# Side-chain swaps in an antibody Fv modelled against a Francisella ABM domain

The target was an ABM domain-containing protein from Francisella.

Target sequence: MSEKIIVFVRLDSKNGRNSELYELAKKLIEPINSELGCIHYELGCNKDGTVFEVITFTDENSHKVHMDSKHVQNFLAEIKDLDVEIEIEKFKACT

Starting Fv, numbered sequentially along each chain: VH: QVQLQESGPGLVQPSQSLSITCTVSGFSLSFKGVHWVRQSPGKGLEWLGVIWVFGQTRYNAAFISRLSISKDNSKSQVFFKMNSLQTNDTAIYFCVRLDRLRTYSSYWGQGTLVTVSA VL: DVLMTQTPLSLPVSLGDQASISCRSSQTLVNEYGVTQLEWYLQKPGQSPKLLIYKVSNLESGVPDRFSGSGSGTDFTLKISRVEAADLGVYYCFQTQKLPYTFGGGTKLEIK

This is the structural model for those sequences.
Amino acid sequence: MSEKIIVFVRLDSKNGRNSELYELAKKLIEPINSELGCIHYELGCNKDGTVFEVITFTDENSHKVHMDSKHVQNFLAEIKDLDVEIEIEKFKACT
Amino acid sequence: QVQLQESGPGLVQPSQSLSITCTVSGFSLSFKGVHWVRQSPGKGLEWLGVIWVFGQTRYNAAFISRLSISKDNSKSQVFFKMNSLQTNDTAIYFCVRLDRLRTYSSYWGQGTLVTVSA
Amino acid sequence: DVLMTQTPLSLPVSLGDQASISCRSSQTLVNEYGVTQLEWYLQKPGQSPKLLIYKVSNLESGVPDRFSGSGSGTDFTLKISRVEAADLGVYYCFQTQKLPYTFGGGTKLEIK
């Protein structure tokens, strides 16, 4: 069995537009959950306004497909003017 | 272990271009942005710019007309280029990773001294 | 741009003294959620800067509790309750609230 991959993403607008960032990220919920290799997707925000995502993929290749997807690329284009700092952590699931 | 290491020319003549390569190990450039900072006697520490995870760049306005940052994720390298150097660009140049997700940490290269002299 | 002004530029001390370093920003660093990304770094001779304090007052792992940070809005302070030889070097405040990120001018903590 391929090892599941758990990915944490932190997104922070450096020009103070995290509310707008969150609304744009909500558009990803349906497309991400429709990805063949996506097991689970959670979107949230911290009290400091920082946006967080947790995504579980079936394998490493599914994470790569997600990063190259049209809906992720469209999202990156939509947030261009928000000066977003993006940070990612990846873990192998313990089975 | 997370490491960043700058490799630069050492000596550059005025009006020439500066190219520095930051080689990273212990992490992927697909997951963390890389910042550039320099340190000079006249101005101390200056943040120069950043390349984010997906290749978006932001530059300090004072340098935007002559600064370019790019990367090659497969080589684990970030490339810093600055044109039209003058003597006041003499500084130690650092590449830096700033963490704010799992830990609050910073990782700095050792820095590379660039001297701009005729 | 957010200008960060540190005072003093040089702080001569005897070992065991209390030290206090001020950092002021040209505009408020408190965002609409009440959080401030203000950090303090120490750079020892021949070394890269090392993070001491993040979010104004939180000590980085391994930093002794004789260090403290305080402040809000535009005024921030780093204090050392009893200076040790290992504390000597140049201190920088650093804001990552807004791009471009900016450092203070530095404060050199040195022996009298």
């Amino acid at each position: 069995m391929s090892e599941k991959i758990i990915v944490f993403v932190r997104l922070d607008s450096k020009n103070g537009r995290n509310s707008e960032l969150y609304e744009l990220a909500k558009k990803l919920i349906e497309p991400i959950n429709s990805e063949l290799g996506c097991i689970h997707y959670e979107l949230g925000c911290n009290k400091d306004g920082t946006v967080f995502e947790v995504i579980t993929f079936t394998d490493e290749n599914s994470h790569k497909v997600h990063m190259d997807s049209k809906h992720v690329q469209n999202f990156l284009a939509e947030i261009k003017d928000l000066d977003v700092e993006i940070e990612i952590e990846k873990f192998k699931a313990c089975t | 272990q997370v490491q960043l290491q700058e490799s630069g020319p050492g000596l550059v003549q005025p009006s020439q271009s500066l190219s520095i390569t930051c080689t990273v190990s212990g992490f992927s450039l697909s997951f963390k942005g890389v910042h550039w900072v320099r340190q000079s006697p006249g101005k101390g520490l200056e943040w120069l710019g950043v390349i984010w995870v997906f290749g978006q760049t932001r530059y300090n306005a004072a340098f935007i007309s002559r600064l370019s940052i790019s990367k090659d994720n497969s080589k684990s390298q970030v490339f810093f280029k600055m044109n039209s150097l003058q003597t006041n660009d003499t500084a130690i140049y650092f590449c830096v990773r700033l963490d704010r997700l799992r830990t609050y940490s910073s990782y700095w290269g050792q820095g590379t001294l660039v001297t701009v002299s005729a | 741009d957010v200008l960060m002004t540190q005072t003093p530029l040089s702080l001569p001390v005897s070992l065991g003294d209390q030290a206090s370093i001020s950092c002021r920003s040209s505009q408020t660093l408190v965002n609409e959620y009440g959080v401030t990304q203000l950090e303090w770094y120490l750079q020892k001779p021949g070394q890269s800067p090392k993070l001491l304090i993040y979010k104004v007052s939180n000590l980085e792992s391994g930093v002794p509790d004789r260090f403290s940070g305080s402040g809000s809005g535009t005024d921030f302070t780093l204090k050392i309750s009893r200076v040790e030889a290992a504390d000597l070097g140049v201190y920088y405040c650093f804001q990552t609230q807004k791009l471009p990120y900016t450092f203070g001018g530095g404060t050199k903590l040195e022996i009298k």

All structures and effects on binding described here came from computation, not from experiment.

## 1. Heavy-chain D99P

This swap was predicted to be strongly deleterious. Asp99, in CDR-H3, had lain near the like charges of target Glu87 and Glu89, but proline yielded no reliable model of the complex. Its ring may have distorted the loop, outweighing any relief of repulsion.

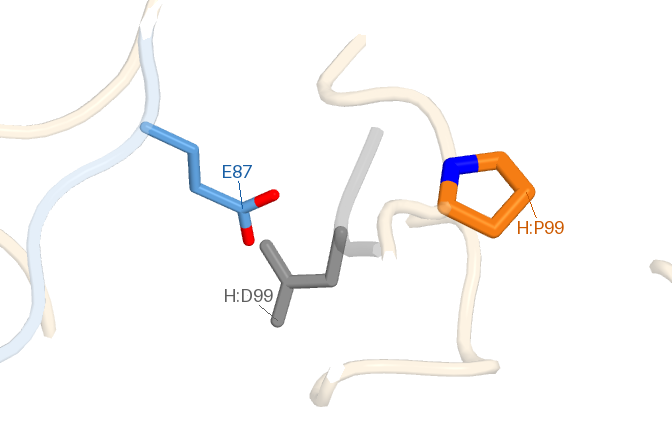
Heavy-chain D99P laid onto the template's pose near target Glu87, with the old side chain gray, the new one orange and the target blue. Dashes in these pictures mark polar contacts in a single prediction; the discussion ignores those that don't recur across predictions.

## 2. Light-chain L99F/Y101F

The variant was predicted to bind much more weakly than the template. Both CDR-L3 positions still packed against target Lys14, and Phe99 also reached target Asp83. However, removing the Tyr101 hydroxyl eliminated a hydrogen bond to target Glu85, a plausible but unisolated cause.

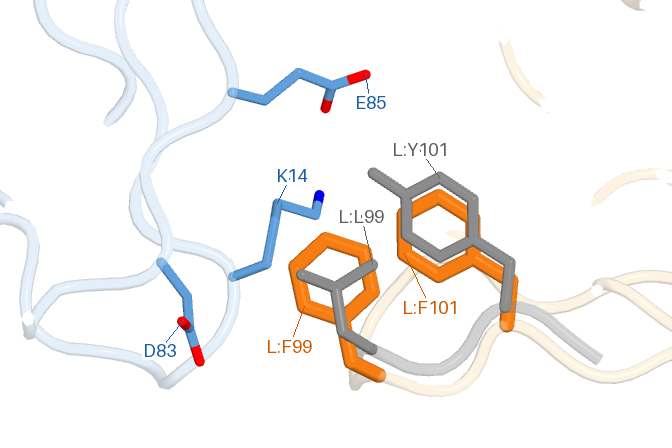
Light-chain L99F/Y101F with target Lys14, Asp83 and Glu85.

## 3. Heavy-chain L101F and light-chain Y33V

Together, these swaps were expected to hurt. Heavy-chain Leu101, in CDR-H3, had nestled among target Phe8, Arg10, Phe52 and residues 87–89. Phenylalanine gained target Val9 but lost Ile88, perhaps because a rigid ring fitted less well. In CDR-L1, valine retained the tyrosine's contacts with target residues 47–49.

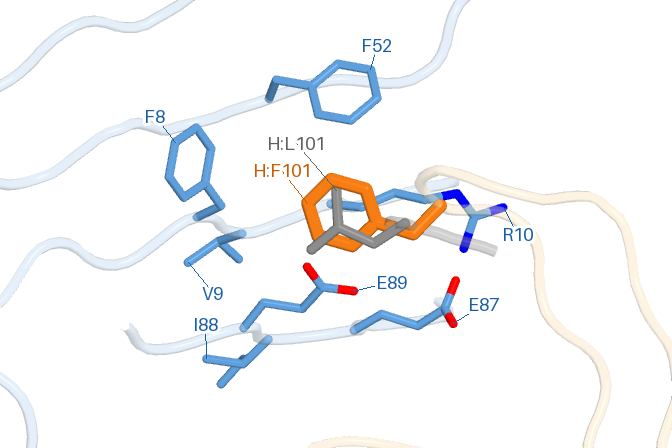
Heavy-chain L101F among target Phe8, Val9, Arg10, Phe52 and Ile88.

## 4. Heavy-chain D99Y and light-chain T96G/L99Y/Y101F

This combination was predicted to be highly deleterious. Its pose was too uncertain to assign new contacts. The swaps placed a bulky ring in CDR-H3 and altered three CDR-L3 residues that had held target Lys14, again deleting the hydroxyl that bonded to target Glu85.

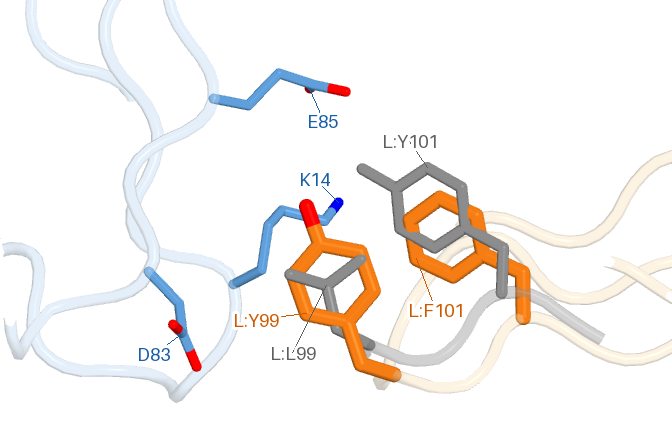
Light-chain L99Y/Y101F with target Lys14, Asp83 and Glu85.

## 5. Heavy-chain F54M/L101F

With these swaps, the Fv was predicted to bind far more weakly. Phe54, in CDR-H2, had covered a hydrophobic patch of target Met67, Leu76 and Ile86; methionine reached only the first two. Phe101 again traded target Ile88 for Val9, so poorer packing at both sites may have contributed.

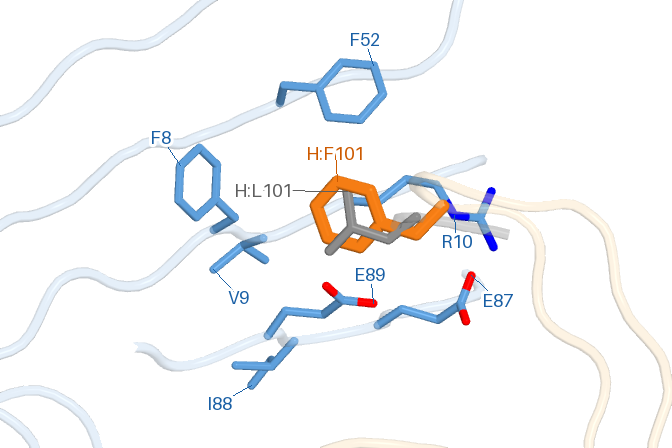
Heavy-chain L101F with target Phe8, Val9, Phe52 and Ile88.

## 6. Heavy-chain F31D/L101F and light-chain E60Y/L99Y

The variant was predicted to bind more weakly. In CDR-H1, Asp31 kept the backbone hydrogen bond to target Ile88 and formed a salt bridge with Lys90, but lost the ring's packing against His63 and Lys90. Heavy-chain Phe101 behaved as before. Light-chain Tyr99 still met target Lys14, while position 60 made no consistent contact.

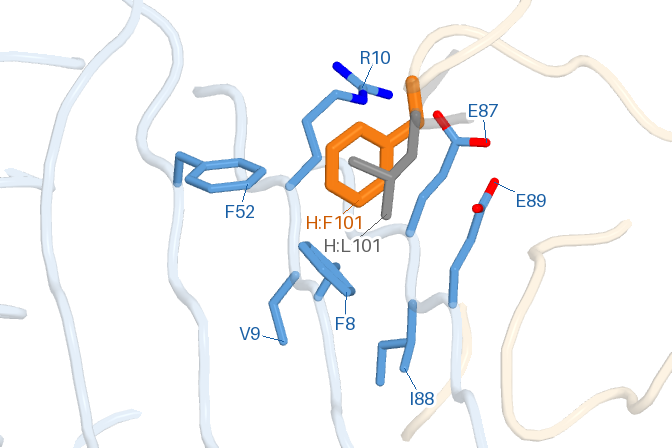
Heavy-chain L101F beside target Phe8, Arg10, Phe52 and residues 87–89.

## 7. Heavy-chain F31W/R100K/R102N and light-chain L99E

These swaps were expected to hurt severely. No dependable pose emerged, leaving the cause unresolved. In the template, heavy-chain Arg100 had packed against target Arg10, and heavy-chain Arg102 had formed a salt bridge with target Glu89 that neutral asparagine could not reproduce.

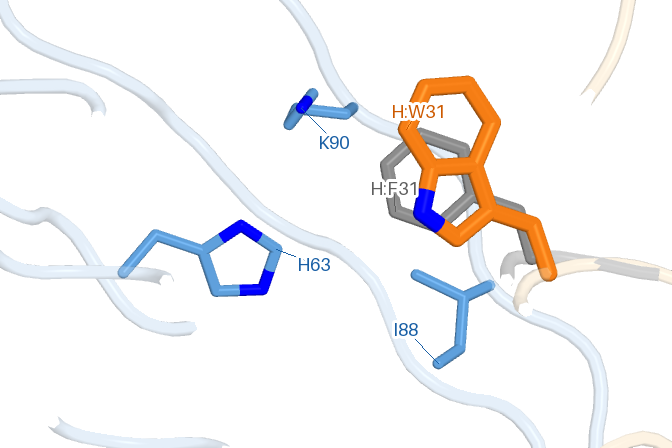
Heavy-chain F31W with target His63, Ile88 and Lys90.

## 8. Light-chain V35P

Proline here was predicted to be deleterious. Val35, in CDR-L1, had packed against target Asp48, which proline only grazed. The constrained backbone may have kept the loop from settling against the target.

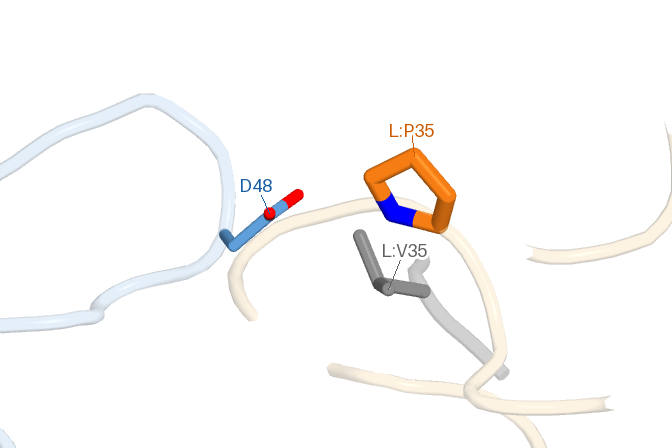
Light-chain V35P beside target Asp48.

## 9. Heavy-chain F54W/L98R/R102K and light-chain E32K

The net effect was predicted to be neutral. On the heavy chain, Trp54 preserved the contacts with target Met67, Leu76 and Ile86, and Arg98 gained a salt bridge to target Glu85. Lys102, however, lost both the bridge to target Glu89 and packing against Phe91. Light-chain Lys32 hydrogen-bonded to target Ser19. Gains and losses may have cancelled.

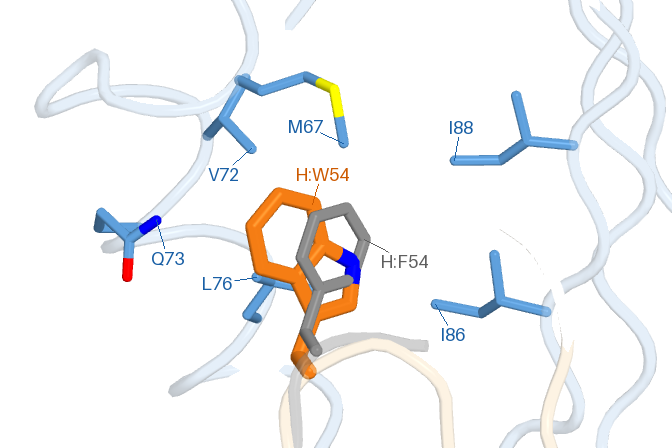
Heavy-chain F54W with target Met67, Val72, Leu76 and Ile86.

## 10. Light-chain V35A

Alanine here was predicted to be beneficial, and the variant became the template. Ala35 still packed against target Asp48, while light-chain Tyr33 lost contact with target Lys47. These contacts did not explain the gain, although a small residue without proline's constraint may have let the loop sit more comfortably.

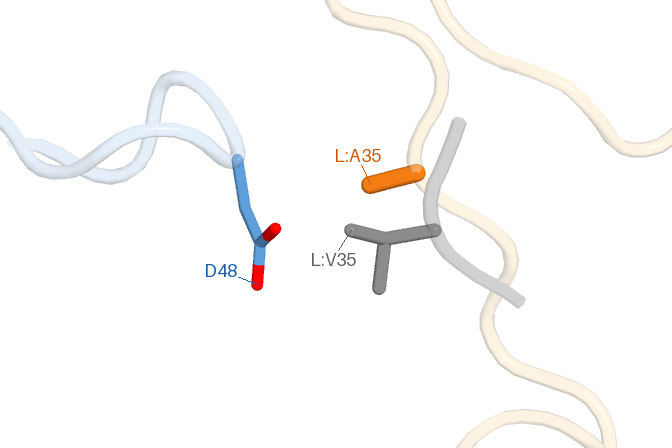
Light-chain V35A beside target Asp48.

## 11. Heavy-chain V53P and light-chain Q97T

This variant was predicted to bind more tightly, and both swaps were carried forward. Heavy-chain Pro53 packed against target Ile86 as valine had, and light-chain position 97 remained at the fringe of target Lys14. Elsewhere, light-chain Glu32 gave up a hydrogen bond to target Ser19 for contact with Gly16 and a bond to the Arg17 backbone. Proline may have stiffened CDR-H2 favorably, but neither swap was tested alone.

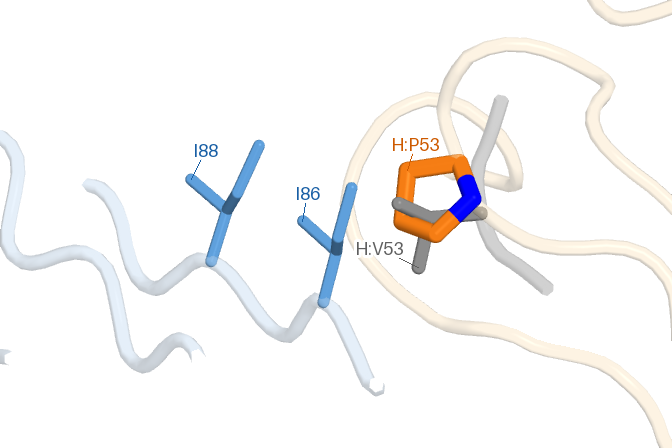
Heavy-chain V53P with target Ile86 and Ile88.

## 12. Heavy-chain R58K/D99S and light-chain Y33F/L99M

The set was expected to help, and it entered the template. Heavy-chain Lys58 kept the salt bridge to target Asp83 and added packing there. Heavy-chain Ser99 removed a negative charge beside target Glu87, plausibly easing repulsion without the bulk or rigidity tried earlier.

Light-chain Phe33 still packed against target Asn18, Asp48 and Gly49 but lost a hydrogen bond to Ser19. Light-chain Met99 retained packing against target Lys14 and Asp83, though not a backbone bond to Lys14. No single swap could be credited.

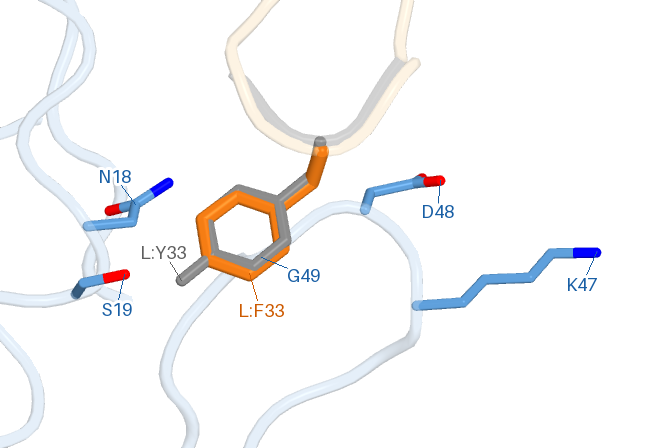
Light-chain Y33F with target Asn18, Ser19, Asp48 and Gly49.

## 13. Heavy-chain F31N and light-chain Q37Y

The pair was predicted to be neutral and was not retained. Heavy-chain Asn31 kept its packing and backbone bond with target Ile88 but lost His63 and Lys90. Light-chain Tyr37 only brushed target Asp12, Lys14, Asp48 and Thr50. The ring at position 31 thus seemed dispensable, unless the tyrosine compensated.

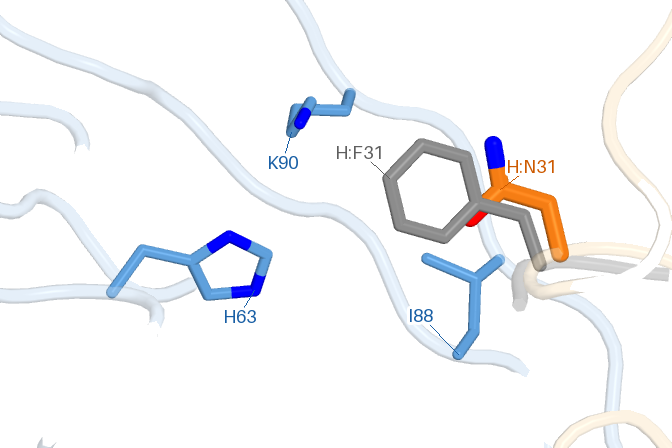
Heavy-chain F31N with target His63, Ile88 and Lys90.

## 14. Heavy-chain S99K and light-chain Y101F

The resulting Fv was predicted to bind more weakly. Despite its positive charge, heavy-chain Lys99 found no lasting partner, and light-chain Phe101 again lacked the hydrogen bond to target Glu85. Heavy-chain Lys32 also lost its salt bridge to target Glu87, and CDR-H3 lost packing against target Phe52 and Glu89, suggesting a wider disturbance.

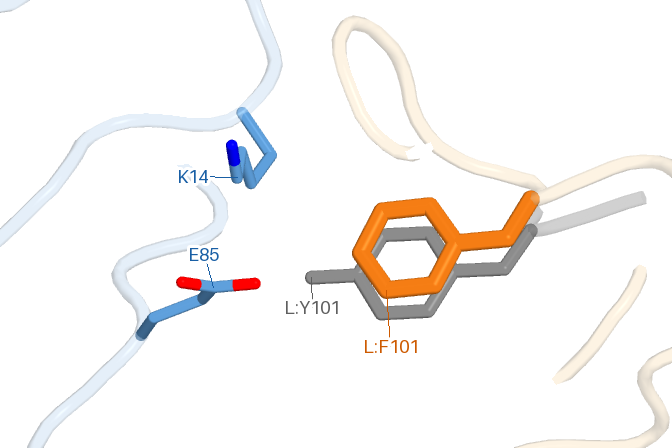
Light-chain Y101F with target Lys14 and Glu85.

## 15. Heavy-chain F31V and light-chain K55L

These swaps were predicted to be strongly deleterious. Heavy-chain Val31 kept only the contacts with target Ile88, much as asparagine had in a neutral variant. The likelier cause therefore lay in CDR-L2, where leucine abolished the salt bridge from Lys55 to target Asp48.

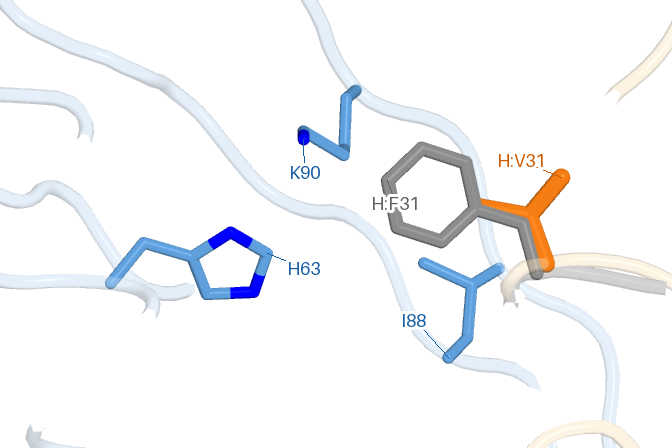
Heavy-chain F31V with target His63, Ile88 and Lys90.

## 16. Heavy-chain F31Y/W52L and light-chain N31K/Y101D

This variant was predicted to bind much more weakly. Heavy-chain Tyr31 reached target Met67 and hydrogen-bonded to Lys90, but lost the backbone bond to Ile88. Heavy-chain Leu52 gave up tryptophan's packing against target Glu85.

Light-chain Lys31 exchanged a hydrogen bond to the target Asp48 backbone for a salt bridge with Asp12. Light-chain Asp101 paired with target Lys14 but released Glu85. The new charge pairs apparently could not replace the lost packing and hydrogen bonds.

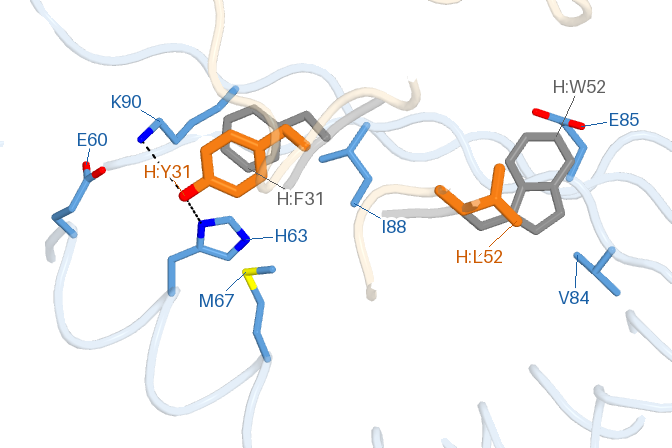
Heavy-chain F31Y/W52L with target His63, Met67, Val84, Glu85, Ile88 and Lys90.

## The best design and the target's preferences

Variant 12 was the best overall, with a confidently modelled interface, and was predicted to bind far more tightly than the starting Fv. It carried heavy-chain V53P/R58K/D99S and light-chain Y33F/V35A/Q97T/L99M.

Final sequence: VH: QVQLQESGPGLVQPSQSLSITCTVSGFSLSFKGVHWVRQSPGKGLEWLGVIWPFGQTKYNAAFISRLSISKDNSKSQVFFKMNSLQTNDTAIYFCVRLSRLRTYSSYWGQGTLVTVSA VL: DVLMTQTPLSLPVSLGDQASISCRSSQTLVNEFGATQLEWYLQKPGQSPKLLIYKVSNLESGVPDRFSGSGSGTDFTLKISRVEAADLGVYYCFQTTKMPYTFGGGTKLEIK

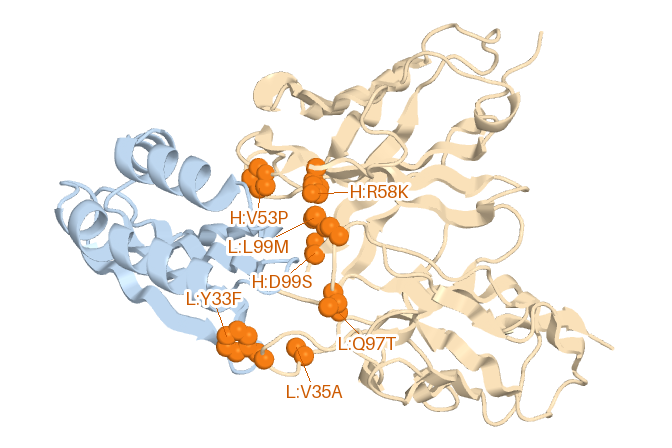
The final complex, with the target pale blue, the binder pale orange and side chains that differ from the start as orange spheres.

Because most swaps were made in groups, the preferences at individual positions remained inferences. The modelled interface centered on the target strand around Glu85–Lys90, which received backbone hydrogen bonds from heavy-chain residues 31, 100 and 101. On the heavy chain, the predictions favored leucine at 101 against target Phe8 and Phe52, an aromatic ring at 54 over target Met67, Leu76 and Ile86, and tryptophan at 52 against target Glu85. Small, neutral serine suited position 99, and proline was accommodated at 53.

The predictions also favored positive partners for the target's acidic residues: heavy-chain Lys32 and Arg102 at Glu87 and Glu89, heavy-chain Lys58 at Asp83, and light-chain Lys55 at Asp48. On the light chain, they further favored alanine at 35, and tyrosine at 101 to pack against target Lys14 and hydrogen-bond to Glu85.

They disfavored proline at heavy-chain 99 or light-chain 35. Every variant with a long or bulky residue at heavy-chain 99, phenylalanine at heavy-chain 101, or a replacement for light-chain Tyr101 or Lys55 was also predicted to bind more weakly.